# Designing a minibinder for a Nocardioides anti-sigma factor antagonist

A positively charged arginine projects from a helix of the target, an anti-sigma factor antagonist from Nocardioides, beside a patch of hydrophobic side chains. Facing this site is a helical minibinder of 78 residues. All structures and binding effects described here are computed rather than measured.

Target sequence: MSVDAEQGSASEPQFAVTVDDRGDVAVVQMSGELDVYTAPALRETLTEQISGSANRVVVDLTGLSFMDSTGLGVLLGTRKAAVAVSKSLAVVSVEGPVMRLISITGLEHVLQVFATVDEAVKPD

Starting binder sequence: MPSDIEEIKSRLLRILEELREEFRKYGLPGADLVDELIDSFQDIFNNLDDEDLEEILEDRIDDFEEILRAIREKRRRQ

Co-folded model of the target and the binder:
Amino acid sequence: MSVDAEQGSASEPQFAVTVDDRGDVAVVQMSGELDVYTAPALRETLTEQISGSANRVVVDLTGLSFMDSTGLGVLLGTRKAAVAVSKSLAVVSVEGPVMRLISITGLEHVLQVFATVDEAVKPD
Amino acid sequence: MPSDIEEIKSRLLRILEELREEFRKYGLPGADLVDELIDSFQDIFNNLDDEDLEEILEDRIDDFEEILRAIREKRRRQ
């Protein structure tokens, strides 16, 4: 049997999403690249958290090496869904290409962007 | 006012289209980035209400006009 699985090189980490359930807050952390191929997995996870028991969902983008318009659309759609059920969404991002996309679109004021998870989980 | 916000959206898209034209015309590598921005703003238009859009879009227009102006300035010096 020949090798037919995608064997990532050291420079191609797989996209991963994990949830740290802190009760009233769910922290969704991810790594890799967020694009058209990986956005559906993130969207499904965020939809589950918005439908769950947490009133605040924190999306930690600091593990991403890349995010495009598809990923941005998931974040905006999730925020819209959260507001519709009186929940909140916060984003954690640091200097880099992901934060640059957020800034060039002007969304840092809409998405409630924080530098750390500790800042983002605090209630208002 | 809905008509005011639709004019702002249209202005932003026209500026981005002009940016794309400039990058494409001169073979610059930025045309793909501008396509990404256009896609991003389509999602923004569909997911934010008018109050949020008014808060961000005029500043974005100003920034993109500055970039367009800078590219056109560089062309004149060539």

Each step alters the incumbent, the best design so far, and is judged against it. Changes are always in the binder, and target residues are marked as such.

## Step 1: I8L/I44A/R60H

I8 in helix 1 has no lasting target contact. I44 in helix 2 rests against target L76, T105 and L107, while R60 in helix 3 touches target T105 and hydrogen-bonds to the backbone of target I104. What follows from changing all three?

Prediction: Binding is expected to weaken sharply, and the variant cannot be placed reliably. Alanine probably leaves a hydrophobic gap, and histidine may fall short of the backbone, but these effects are not separated.

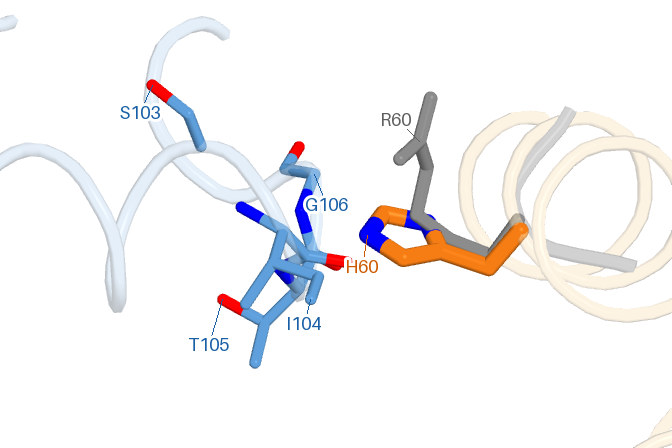
R60H, overlaid on the earlier pose near target S103 to G106, with the old side chain gray, the new one orange and target residues blue. These views use one predicted model apiece and draw its polar contacts as dashes; the text counts only contacts that most of the models share.

## Step 2: F41S/L48F/R60V

F41 in helix 2 lies against target T105, and loop residue L48 meets target L76 and V110. R60 bonds to the target's I104 backbone. How do serine, phenylalanine and valine fare in their places?

Prediction: The modelled interface deteriorates badly, with no dependable binding arrangement. Losing a ring, crowding the loop or removing a hydrogen-bond donor could each contribute.

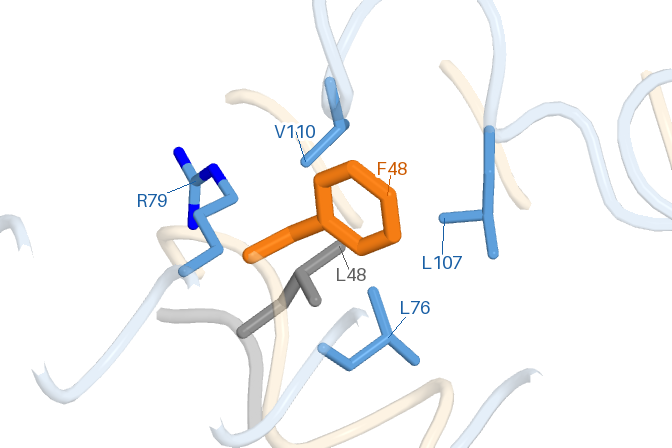
L48F, overlaid on the earlier pose near target L76, R79, L107 and V110.

## Step 3: D52E

D52 in helix 3 forms a salt bridge with target R79 and touches target V110. What does one more methylene group do?

Prediction: Predicted affinity rises, and D52E enters the incumbent. E52 keeps the salt bridge but gives up the V110 contact. Its longer reach may let the carboxylate meet the arginine with less strain.

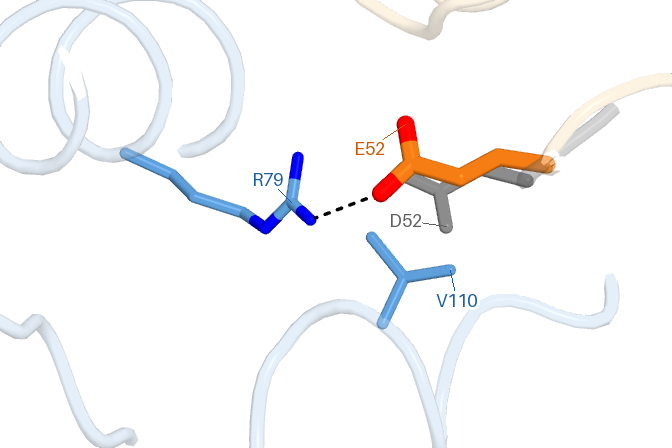
D52E beside target R79 and V110.

## Step 4: E52H

E52 now pairs with target R79. What happens with histidine there?

Prediction: This change is predicted to weaken binding greatly, leaving the binder's position uncertain. Histidine is mostly neutral and presumably cannot replace the attraction between opposite charges.

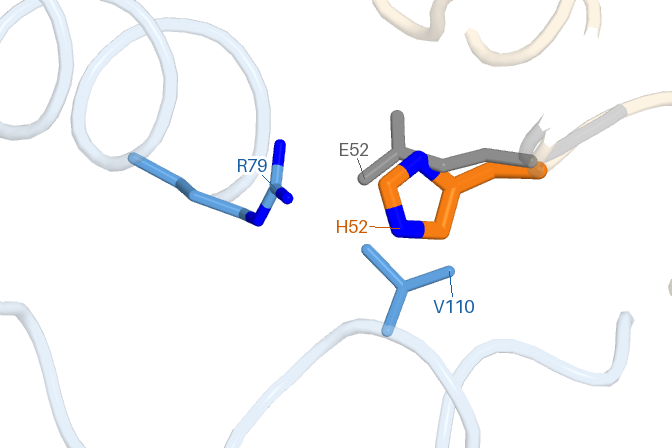
E52H beside target R79 and V110.

## Step 5: E36Y/L37M/I56Y

In helix 2, E36 hydrogen-bonds to target S69 and sits against the like-charged target D68, while L37 contacts target I104. I56 in helix 3 grazes target T105, G106 and L107. What is the effect of two tyrosines and a methionine?

Prediction: Predicted affinity falls steeply, and no trustworthy complex emerges. The rings may be too bulky, or the S69 bonds may be lost; no single change can be blamed.

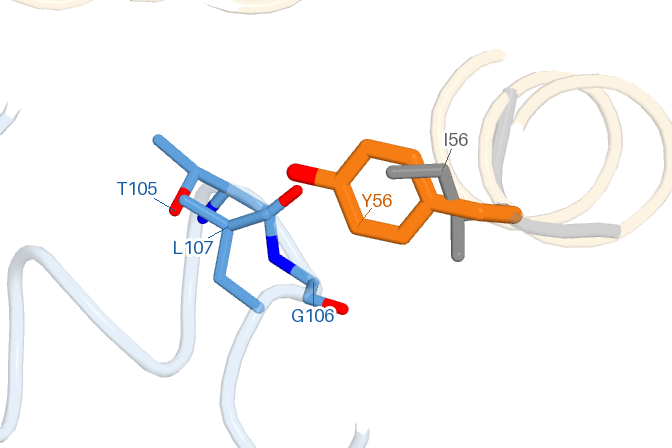
I56Y, overlaid on the earlier pose near target T105, G106 and L107.

## Step 6: F64M

F64 in helix 3 leans on target I104. How does a flexible hydrophobic chain compare with its ring?

Prediction: The modelled interface deteriorates. M64 still reaches I104, and R60 gains a contact with target G106, so lost contacts do not explain the result. A flat, rigid ring may simply fit better.

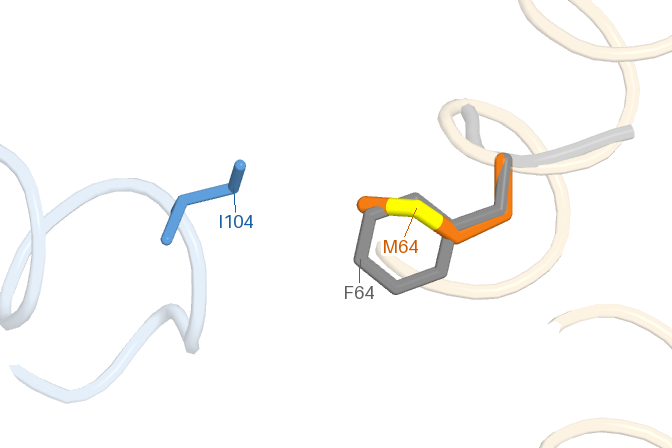
F64M beside target I104.

## Step 7: F64W

The incumbent retains F64 against target I104. What about a larger aromatic side chain?

Prediction: Tryptophan is predicted to weaken binding severely, and the model finds no convincing placement. Together with step 6, this suggests a space that suits phenylalanine's particular size and shape.

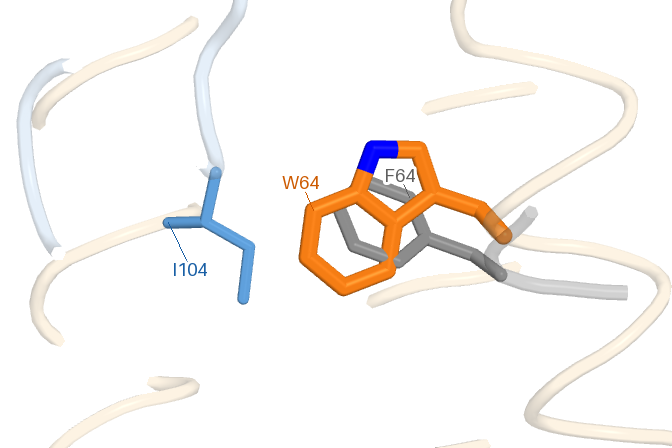
F64W beside target I104.

## Step 8: L37I

L37 in helix 2 also contacts target I104. Does moving the side chain's branch point matter?

Prediction: The change is predicted to strengthen binding and is carried forward. I37 touches the same target residue, so the contacts offer no explanation, though branching nearer the backbone may give a snugger fit.

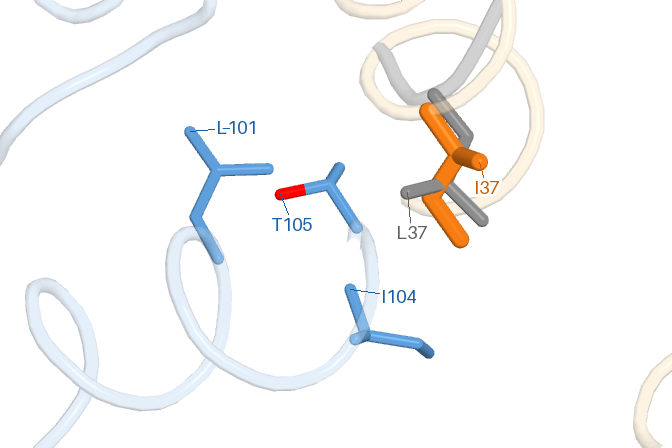
L37I near target L101, I104 and T105.

## Step 9: E7H

E7 in helix 1 makes no consistent contact with the target. What does exchanging its negative charge for histidine do?

Prediction: Predicted affinity holds about level, and the incumbent stays. H7 also remains clear of the target, which probably explains the indifference.

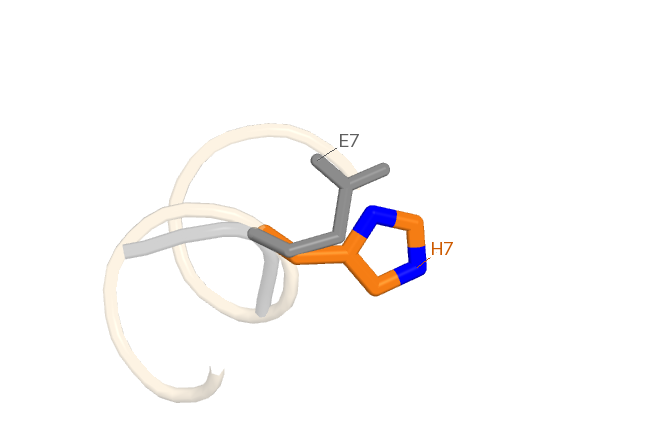
E7H, with no target residue close enough to draw.

## Step 10: D39L/L48M/R60H

D39 in helix 2 brushes target S69, and L48 rests on target V110. R60 touches target T105 and bonds to the target's I104 backbone. How does this combination fare?

Prediction: A large fall in predicted affinity comes with an unresolved binding position. All three variants that replace R60 fare badly, which hints that its long hydrogen-bonding side chain matters, although each carries other changes.

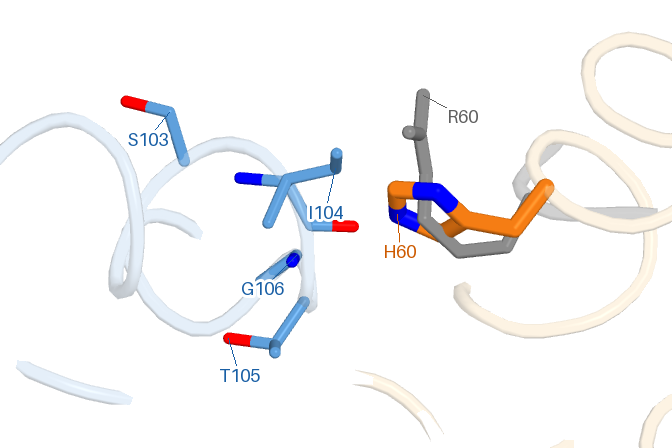
R60H near target S103, I104, T105 and G106.

## Step 11: E52N

E52 holds the salt bridge to target R79. How does a shorter, neutral amide compare?

Prediction: The modelled interface deteriorates drastically, and the binder has no reliable placement. The similarly sized aspartate supports a salt bridge in the starting design, so missing charge is a likelier cause than length.

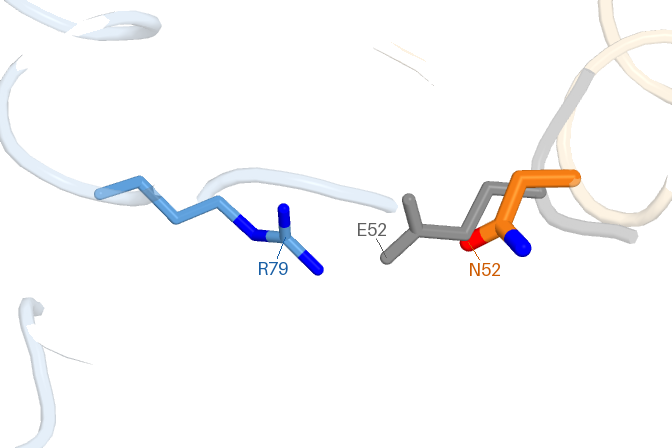
E52N beside target R79.

## Step 12: E7H/E36Q/D50E

Neither E7 nor D50, in helix 3, regularly touches the target. E36 hydrogen-bonds to target S69 while lying close to the acidic target D68. What do these changes do together?

Prediction: The modelled interface improves, and all three join the incumbent. Q36 keeps the D68 contact and the bonds to S69's side chain and backbone, without the like-charge pairing. H7 and E50 stay off the target. Relief of repulsion is a plausible reason, but E36Q is not tested alone.

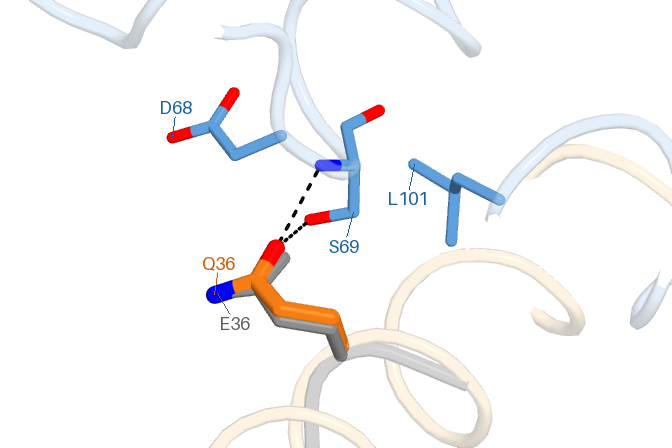
E36Q near target D68, S69 and L101.

## Step 13: E52Q

E52 still pairs with target R79. Glutamine has nearly the same shape but no charge, so how does it perform?

Prediction: Predicted affinity falls a long way. Q52 only skims target R79 and V110, and the salt bridge is gone. This is the clearest sign that the position needs a negative charge.

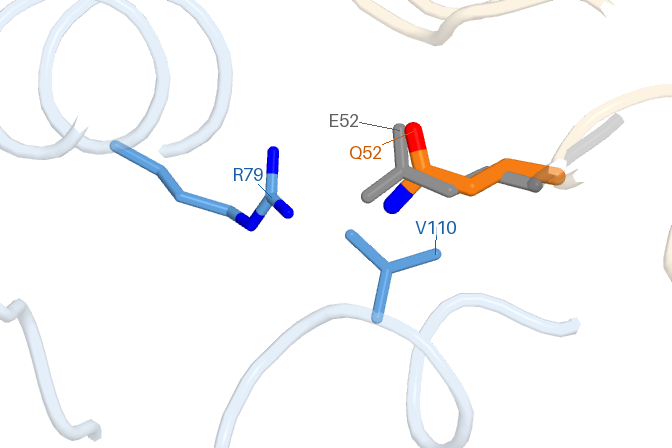
E52Q beside target R79 and V110.

## Step 14: L33M

L33 in helix 2 makes glancing contact with target L101. What does methionine do here?

Prediction: The modelled interface is essentially unchanged, and L33 stays. M33 touches L101 just as lightly, suggesting that this edge accepts either hydrophobic shape.

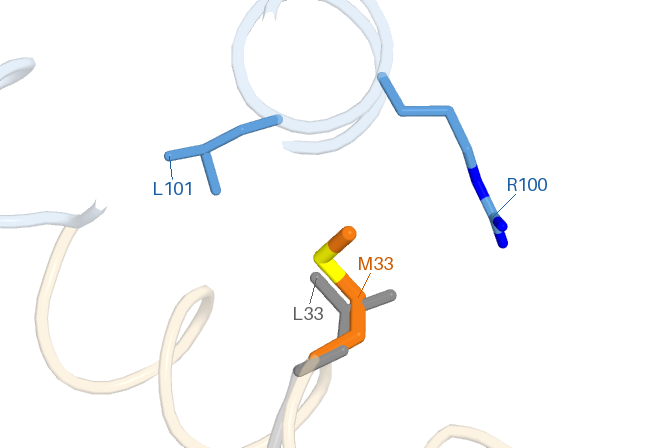
L33M near target R100 and L101.

## Step 15: I8L

I8 in helix 1 has no persistent target contact. What happens when it alone becomes leucine?

Prediction: Expected binding stays much the same, and the change is not kept. L8 likewise stays off the target. The loss in step 1 therefore probably stems from I44A, R60H or both.

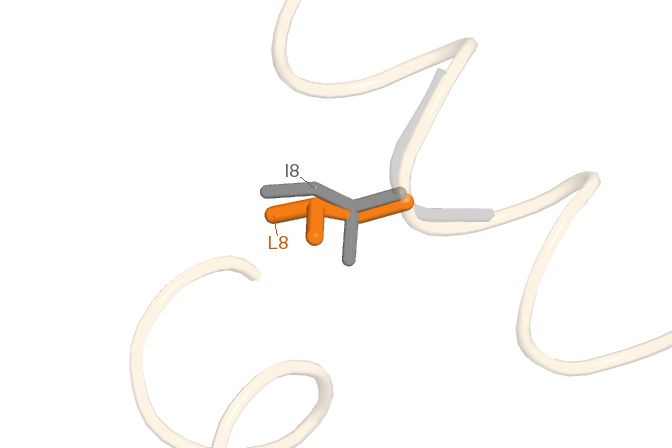
I8L, with no target residue close enough to draw.

## Step 16: S40D/I44V/E52L

S40 in helix 2 lightly touches target S69, L72, L101 and T105. I44 meets target L76, T105 and L107, and E52 pairs with target R79. What results from this set?

Prediction: These changes are predicted to weaken binding heavily, with no credible pose. Earlier steps suggest that losing the charge at 52 could suffice. Aspartate near hydrophobic residues and a smaller side chain at 44 may add to the cost.

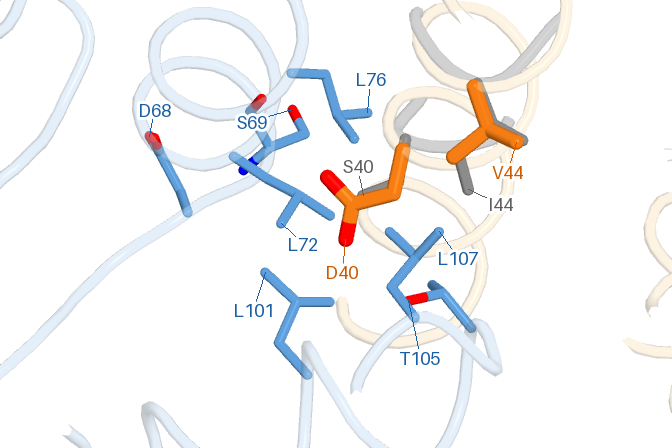
I44V and S40D, overlaid on the earlier pose near target S69, L72, L76, L101, T105 and L107.

## Step 17: E22D/D39L/N46E/D63V

E22 in helix 1 and D63 in helix 3 lack regular target contacts. D39 brushes target S69, and N46 in helix 2 makes a backbone hydrogen bond with target K80. How does this group fare?

Prediction: Predicted affinity rises, and all four changes are kept. Their own contacts stay the same. Elsewhere, L33 gains contact with target R100, R60 adds target G106 and a bond to the target's S103 backbone, and I44 loses target L76. The binder may settle slightly differently, but no single change can take the credit.

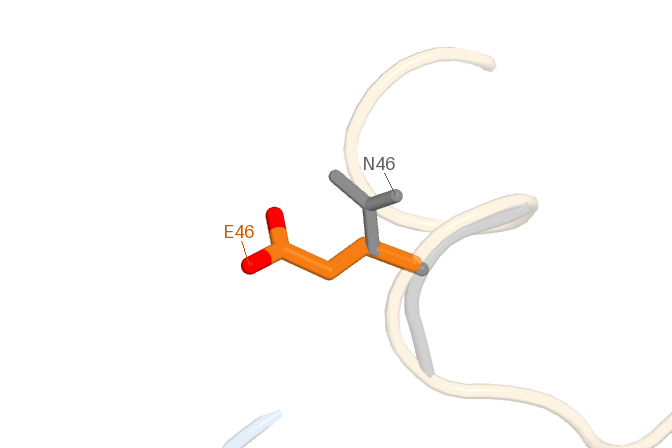
N46E, with no target residue close enough to draw.

## The final design

The best design comes from step 17 and carries E7H/E22D/E36Q/L37I/D39L/N46E/D50E/D52E/D63V. Its interface is modelled with confidence, and its predicted binding is far stronger than that of the start.

Final binder sequence: MPSDIEHIKSRLLRILEELREDFRKYGLPGADLVDQIILSFQDIFENLDEEELEEILEDRIDVFEEILRAIREKRRRQ

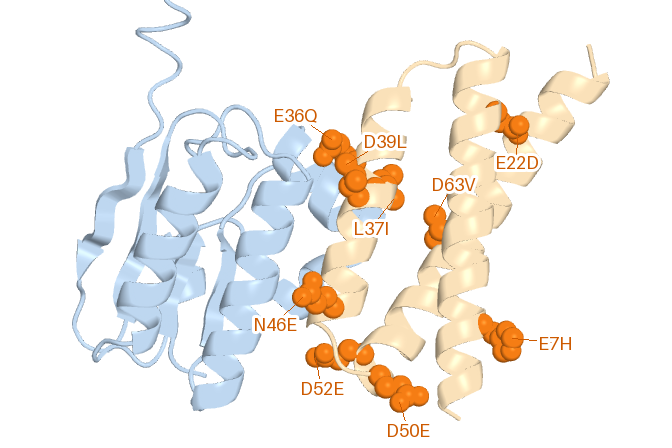
The final complex, with the target pale blue, the binder pale orange and side chains that differ from the start as orange spheres.

## What this target wants

The predictions favor a negative charge at binder position 52, facing target R79, with glutamate ahead of aspartate. Around target I104 they favor closely matched hydrophobic shapes: isoleucine at 37 and phenylalanine at 64.

With less certainty, because the evidence comes from combined changes, they favor keeping F41, I44 and L48 against target T105, L107 and V110, and R60 for hydrogen bonds to the target's S103 and I104 backbone. The same caution applies to Q36, a neutral hydrogen-bonding partner for target S69 beside the acidic target D68.

The changes to avoid, on these predictions, are an uncharged residue at 52 and methionine or tryptophan at 64. Shrinking the hydrophobic side chains at 41 and 44 or replacing R60 also looks risky, while the single changes tried at 7, 8 and 33 make little computed difference.